User: The target is a DUF5675 domain-containing protein from Cyclobacteriaceae: MILQLFRKYRPEKTVGFLMAEGKLITKTIEQTRIFPTPCIKEGKYEVLLKYNERRGWYLQIDNEPPDKYTIAPLDKGKYVPLLGIAPVLHWDRDVKFSKLATFKVLEALEKVFASGDRVWLEITEGDQDFLEDD

The starting design is a 92-residue minibinder: GIKEIIKLLKYVAKKALKKADKVKSMSDEEEDKYVDELIEEFAKENGVDAEEFLSDRYKFSMALEIVDGQAESEEEAKKALEELIEMLKKMQ

Where do they meet?

Expert: Binder helices 4 and 5 lie against a target helix carrying Lys99, Leu100, Phe103 and Lys104, and against the preceding loop with Arg93, Val95 and Phe97. The end of binder helix 1 and the start of helix 2 surround target Lys76. All structures and outcomes here are computed predictions, unconfirmed by experiment.

User: Each trial changes the best design so far, the parent sequence. What does E31K do?

Expert: It brings a large predicted loss. Glu31, in binder helix 2, forms salt bridges with target Lys76 and Lys99, and with lysine there the model cannot place the binder reliably. Attraction probably turns into repulsion.

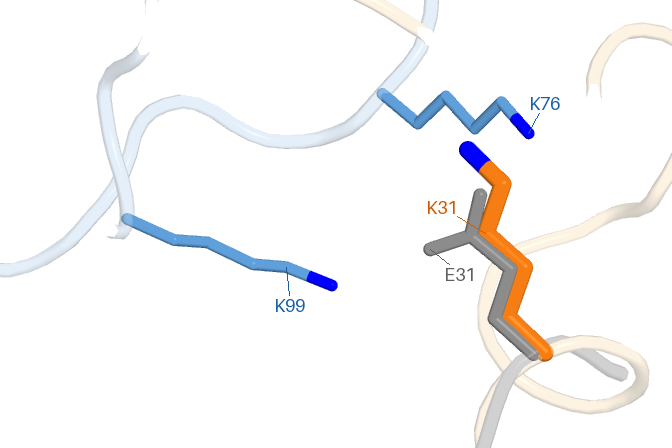
E31K overlaid on the parent pose, with the old side chain gray, the new one orange, and target Lys76 and Lys99 blue. In every panel, a dashed line is a polar contact in that particular model; the text counts only contacts that most of the models share.

User: And L84D, in helix 5?

Expert: It ranks far lower. Binder Leu84 rests on target Leu100 and Phe103, while the aspartate variant has no dependable pose. Burying a charge against that hydrophobic pair is likely costly.

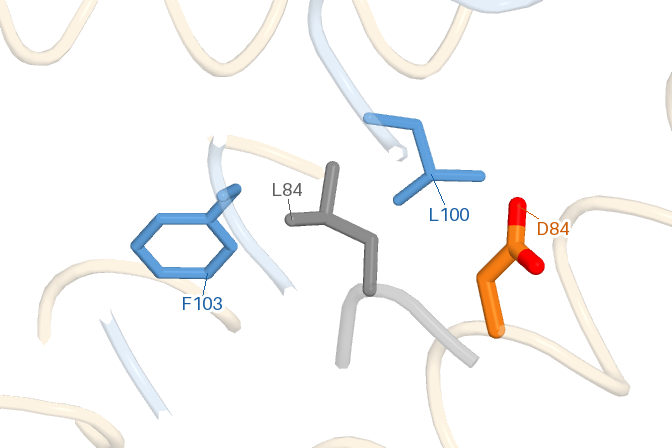
L84D overlaid on the parent pose, beside target Leu100 and Phe103.

User: What about I66E, in helix 4?

Expert: The modelled interface deteriorates sharply. Binder Ile66 only grazes target Phe97, yet glutamate leaves the docking uncertain. That faint contact does not explain the result.

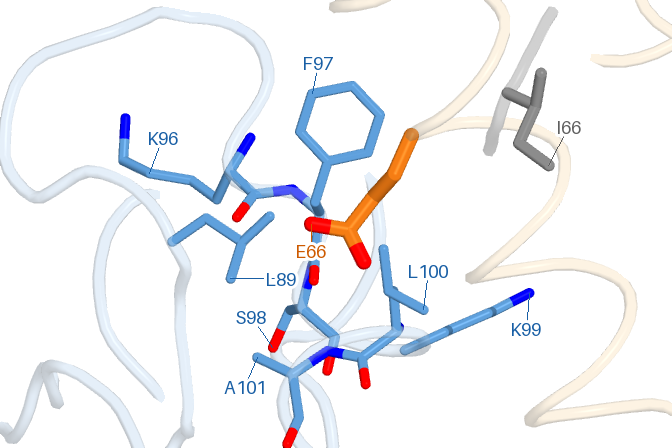
I66E overlaid on the parent pose, near target residues including Phe97 and Leu100.

User: How does E65R fare?

Expert: It is far less likely to bind, by the model. Glu65, in binder helix 4, hydrogen-bonds to the backbone of target Ser98, Lys99 and Leu100; arginine yields no trustworthy arrangement. These target residues begin a helix, where exposed backbone NH groups should welcome a carboxylate and disfavor a positive charge.

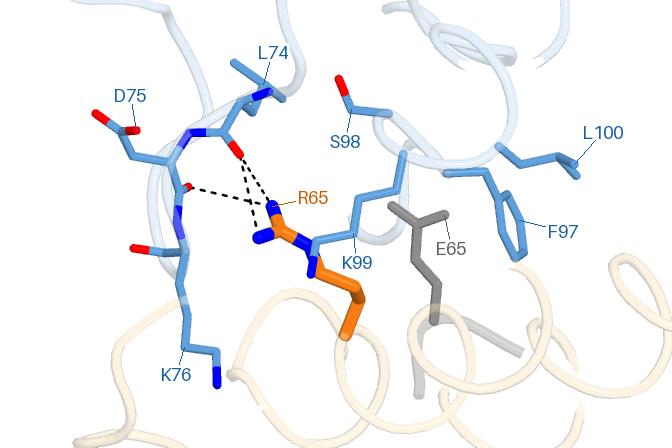
E65R with target residues including Ser98, Lys99 and Leu100.

User: What happens with E83N, in helix 5?

Expert: It gives a large predicted gain and becomes the parent sequence. Binder Glu83 has a salt bridge to target Lys104, which Asn83 hardly reaches. Elsewhere, salt bridges appear from binder Asp28 to target Lys99 and from binder Asp68 to target Lys76. Giving up the local pairing may let the binder settle better overall.

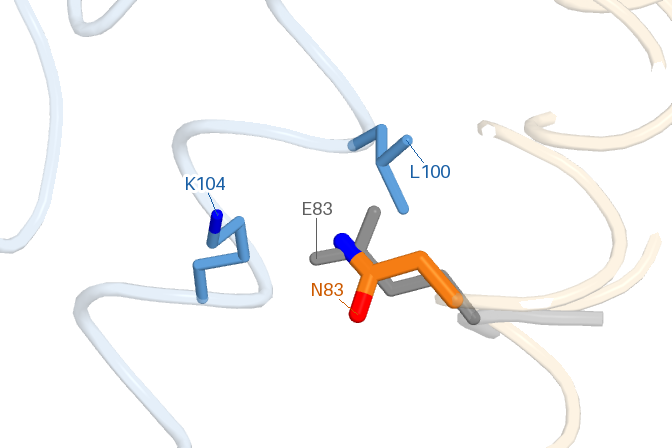
E83N beside target Leu100 and Lys104.

User: And A80W, in the same helix?

Expert: This ranks far lower. Binder Ala80 sits against target Phe97. Tryptophan keeps that contact and reaches target Leu89, but binder Glu72 loses touch with target Asp94. The bulky ring may disturb the fit along the target loop.

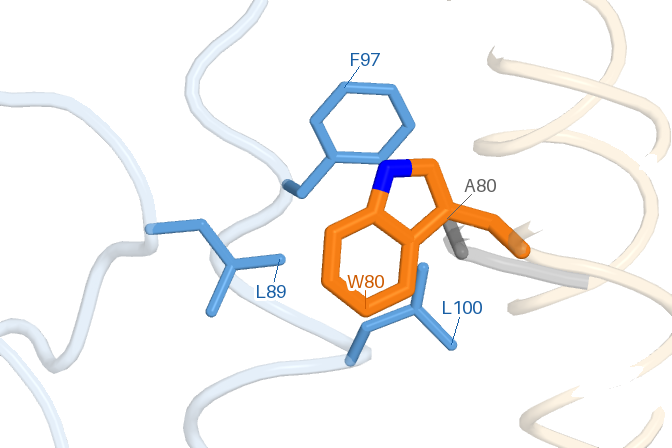
A80W among target Leu89, Phe97 and Leu100.

User: What does M87F do?

Expert: The predicted loss is large. Met87, in binder helix 5, lies along target Phe103 and Lys104, and the phenylalanine variant cannot be docked with confidence. A rigid ring perhaps fails to fit where a flexible chain can.

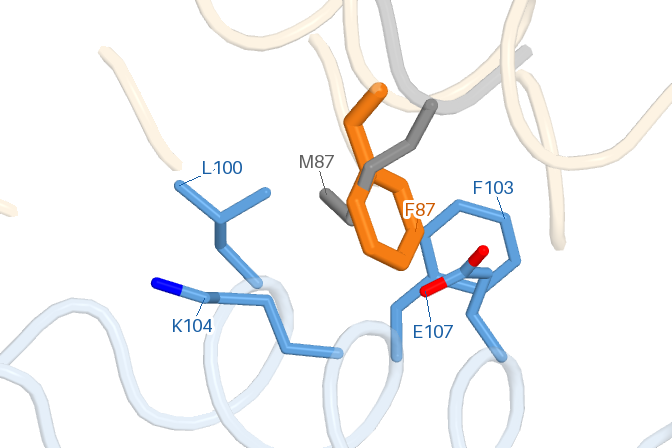
M87F overlaid on the parent pose, with target Leu100, Phe103, Lys104 and Glu107.

User: What about M62V, in helix 4?

Expert: The modelled interface improves, and this replacement joins E83N in the parent sequence. Binder Met62 touches target Lys99, Leu100 and Phe103; valine retains Lys99 and Leu100. A compact, branched side chain may cost less to hold still, offsetting its shorter reach.

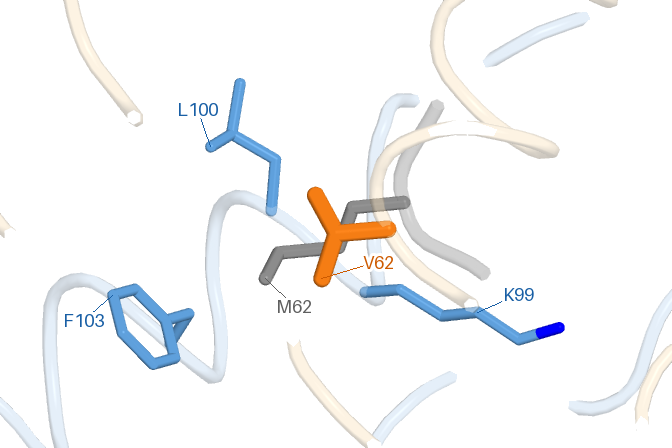
M62V facing target Lys99, Leu100 and Phe103.

User: And V62Q?

Expert: It ranks far lower. Binder Val62 meets target Leu100 and Lys99, whereas glutamine gives no reliable complex. Its polar amide probably lacks partners on this largely hydrocarbon surface.

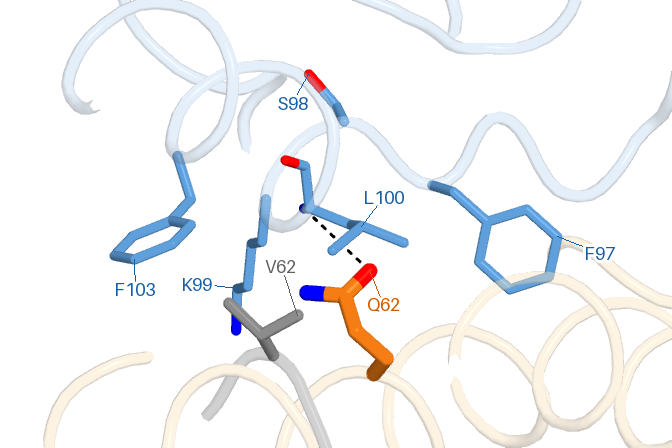
V62Q with target residues including Lys99, Leu100 and Phe103.

User: How does D28L, in helix 2, fare?

Expert: By the model, it is much less likely to bind. Binder Asp28 pairs with target Lys99 and hydrogen-bonds to the backbone of target Lys76. Leucine merely rests against target Asp75 and Lys76, and binder Glu76 stops packing against target His90. The polar links apparently outweigh any repulsion between the neighboring aspartates.

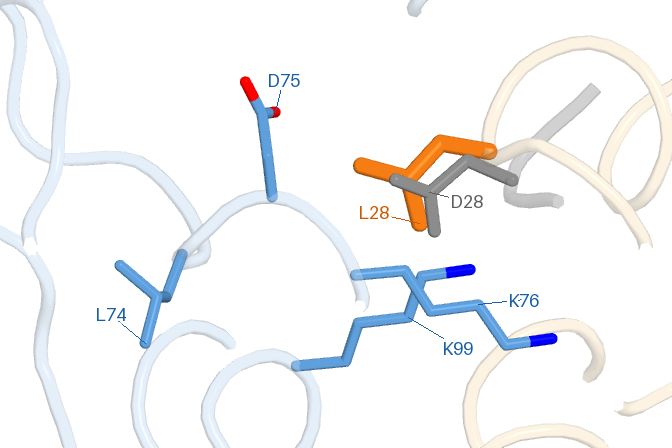
D28L beside target Leu74, Asp75, Lys76 and Lys99.

User: What happens with E31I?

Expert: The modelled interface deteriorates greatly. Isoleucine still touches target Lys76 but loses the glutamate's salt bridges to it and to target Lys99. Binder Lys59 gains contact with target Phe103, while binder Leu84 leaves target Leu100. Together with E31K, this suggests the position needs negative charge.

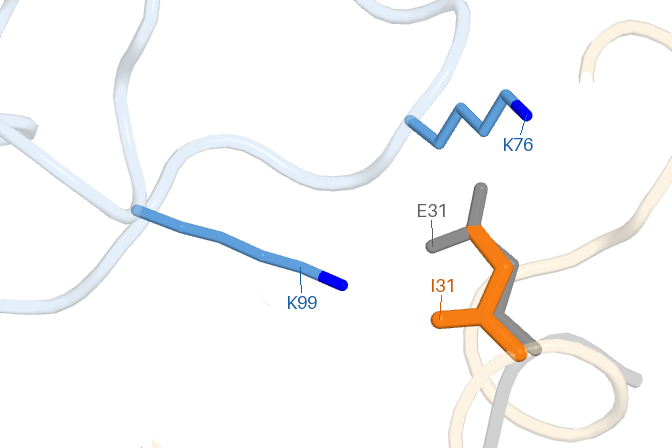
E31I next to target Lys76 and Lys99.

User: And V62Y?

Expert: That is a large predicted loss. Compared with valine, tyrosine keeps target Lys99 and trades Leu100 for Phe103. Binder Tyr58 also loses its contacts with target Pro73 and Lys99, including a backbone hydrogen bond, so the new ring may crowd its neighbor.

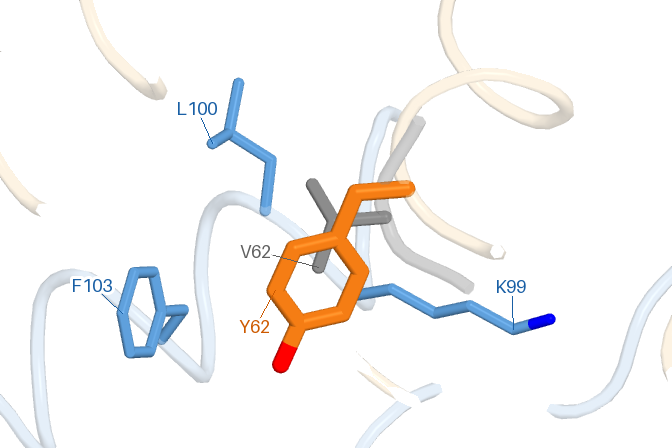
V62Y facing target Lys99, Leu100 and Phe103.

User: What does E65Q do?

Expert: It ranks far lower. Glutamine has nearly the shape of binder Glu65, which holds the backbone of target Ser98 through Leu100, yet no convincing pose emerges. Taken with E65R, this points to the negative charge itself mattering at the start of that helix.

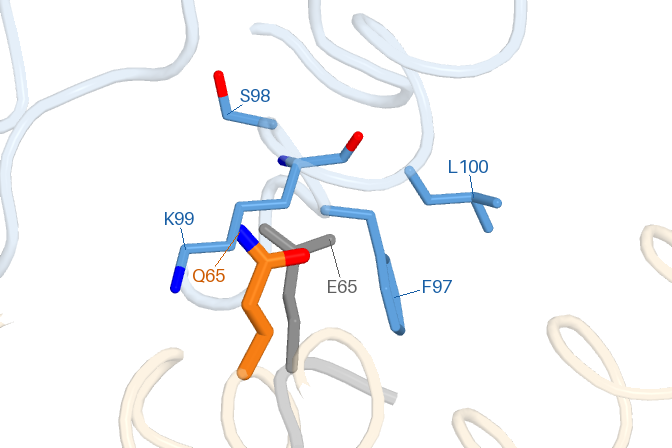
E65Q with target Phe97, Ser98, Lys99 and Leu100.

User: What about E76I, in helix 5?

Expert: It is less likely to bind, by the model. Binder Glu76 hydrogen-bonds to target His90, pairs with Arg93 and lies against Phe97. Isoleucine touches Arg93 and Phe97 without the polar bonds, a plausible cause. Binder Glu72 also stops packing against target Val95, although binder Lys59 reaches target Phe103.

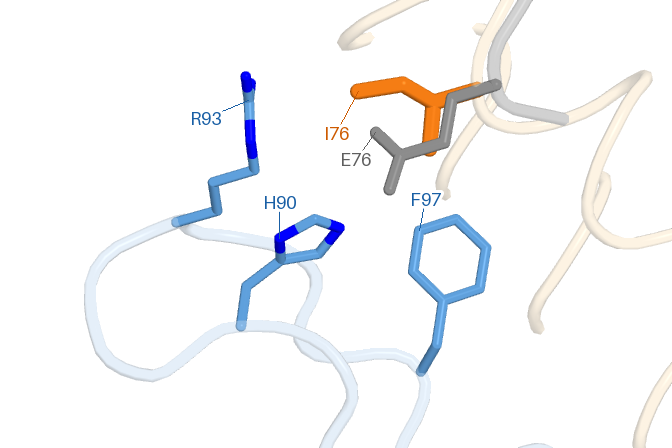
E76I among target His90, Arg93 and Phe97.

User: And E72R, in helix 4?

Expert: A large predicted loss follows. Binder Glu72 hydrogen-bonds to the backbone of target Asp94 and Val95. Arginine retains only packing against Val95, and binder Glu76 parts from target His90. Those backbone bonds seem to matter more than relieving the like charge near target Asp94.

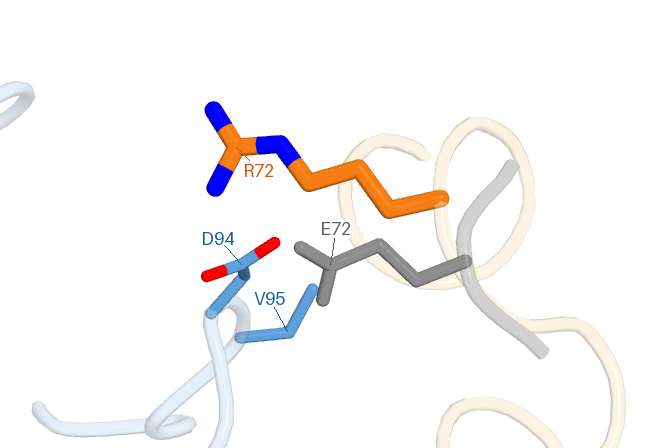
E72R with the parent binder overlaid on the new pose, beside target Asp94 and Val95.

User: How does M87E fare?

Expert: The modelled interface deteriorates markedly. Binder Met87 contacts target Phe103, Lys104 and Glu107; glutamate loses Glu107, possibly through repulsion, and probably suits the aromatic ring poorly. Farther away, binder Glu72 loses its hydrogen bond to target Val95, and binder Glu76 its packing against target His90.

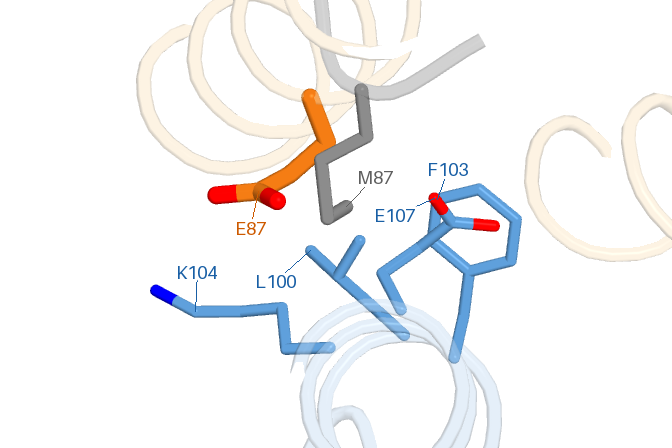
M87E with target Leu100, Phe103, Lys104 and Glu107.

User: What happens with E76H?

Expert: It ranks lower. Histidine touches and hydrogen-bonds to target Arg93, but lacks the glutamate's salt bridge and its contacts with target His90 and Phe97. As with E76I, a new contact from binder Lys59 to target Phe103 does not appear to compensate.

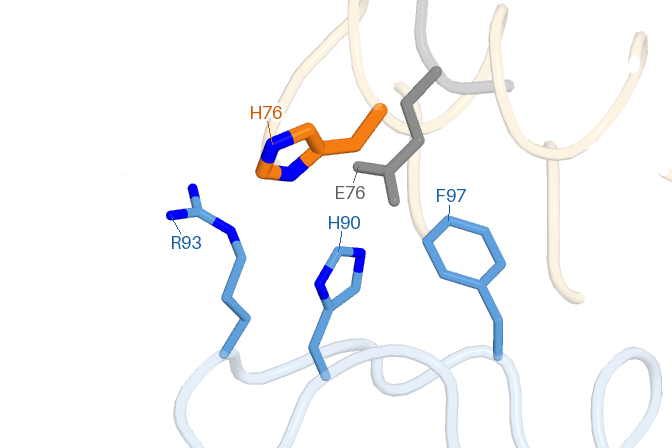
E76H among target His90, Arg93 and Phe97.

User: And V62I?

Expert: It is a predicted gain and enters the parent sequence. Isoleucine keeps valine's contacts with target Lys99 and Leu100 and recovers Phe103. Methionine reaches these residues too, so the advantage probably lies in combining that reach with a stiffer, branched shape.

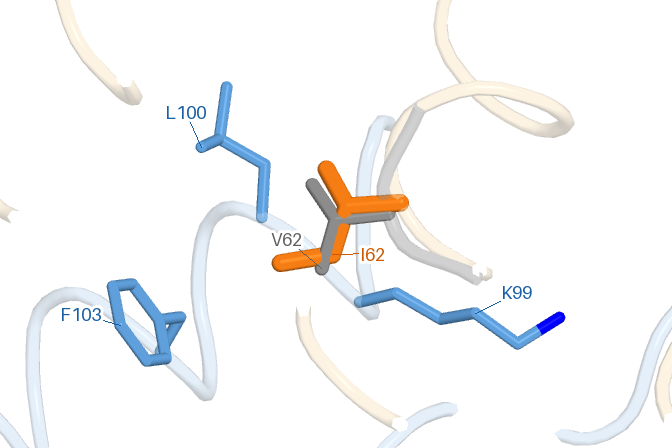
V62I facing target Lys99, Leu100 and Phe103.

User: Which design is best overall?

Expert: E83N+M62I, which ranks far higher than the start: GIKEIIKLLKYVAKKALKKADKVKSMSDEEEDKYVDELIEEFAKENGVDAEEFLSDRYKFSIALEIVDGQAESEEEAKKALENLIEMLKKMQ

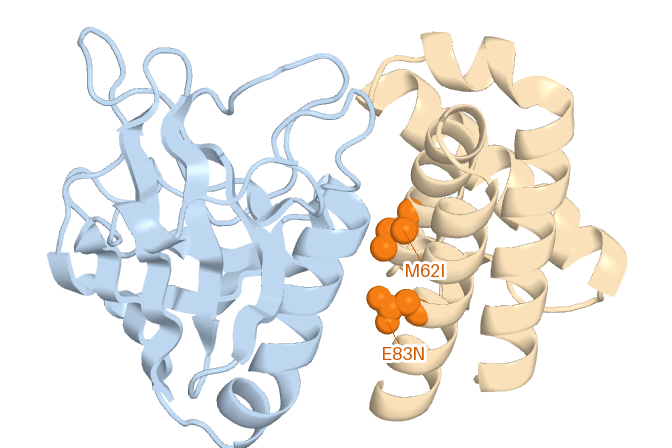
The final complex, with the target pale blue, the binder pale orange, and binder Ile62 and Asn83 as orange spheres.

User: What does this target want from a binder?

Expert: The predictions favor a hydrophobic center flanked by well-placed acids. Around target Leu100 and Phe103, they prefer isoleucine at binder position 62, leucine at 84 and methionine at 87, with small Ala80 against target Phe97. The polar and aromatic replacements tried at these positions all rank far lower.

Among the binder's acids, they favor keeping Glu65 at the start of the target helix, Asp28 and Glu31 by target Lys76 and Lys99, Glu72 on the target loop backbone, and Glu76 by target His90 and Arg93. Removing or reversing these charges is best avoided. Binder position 83 is the exception: the model prefers asparagine there, even at the cost of a salt bridge to target Lys104.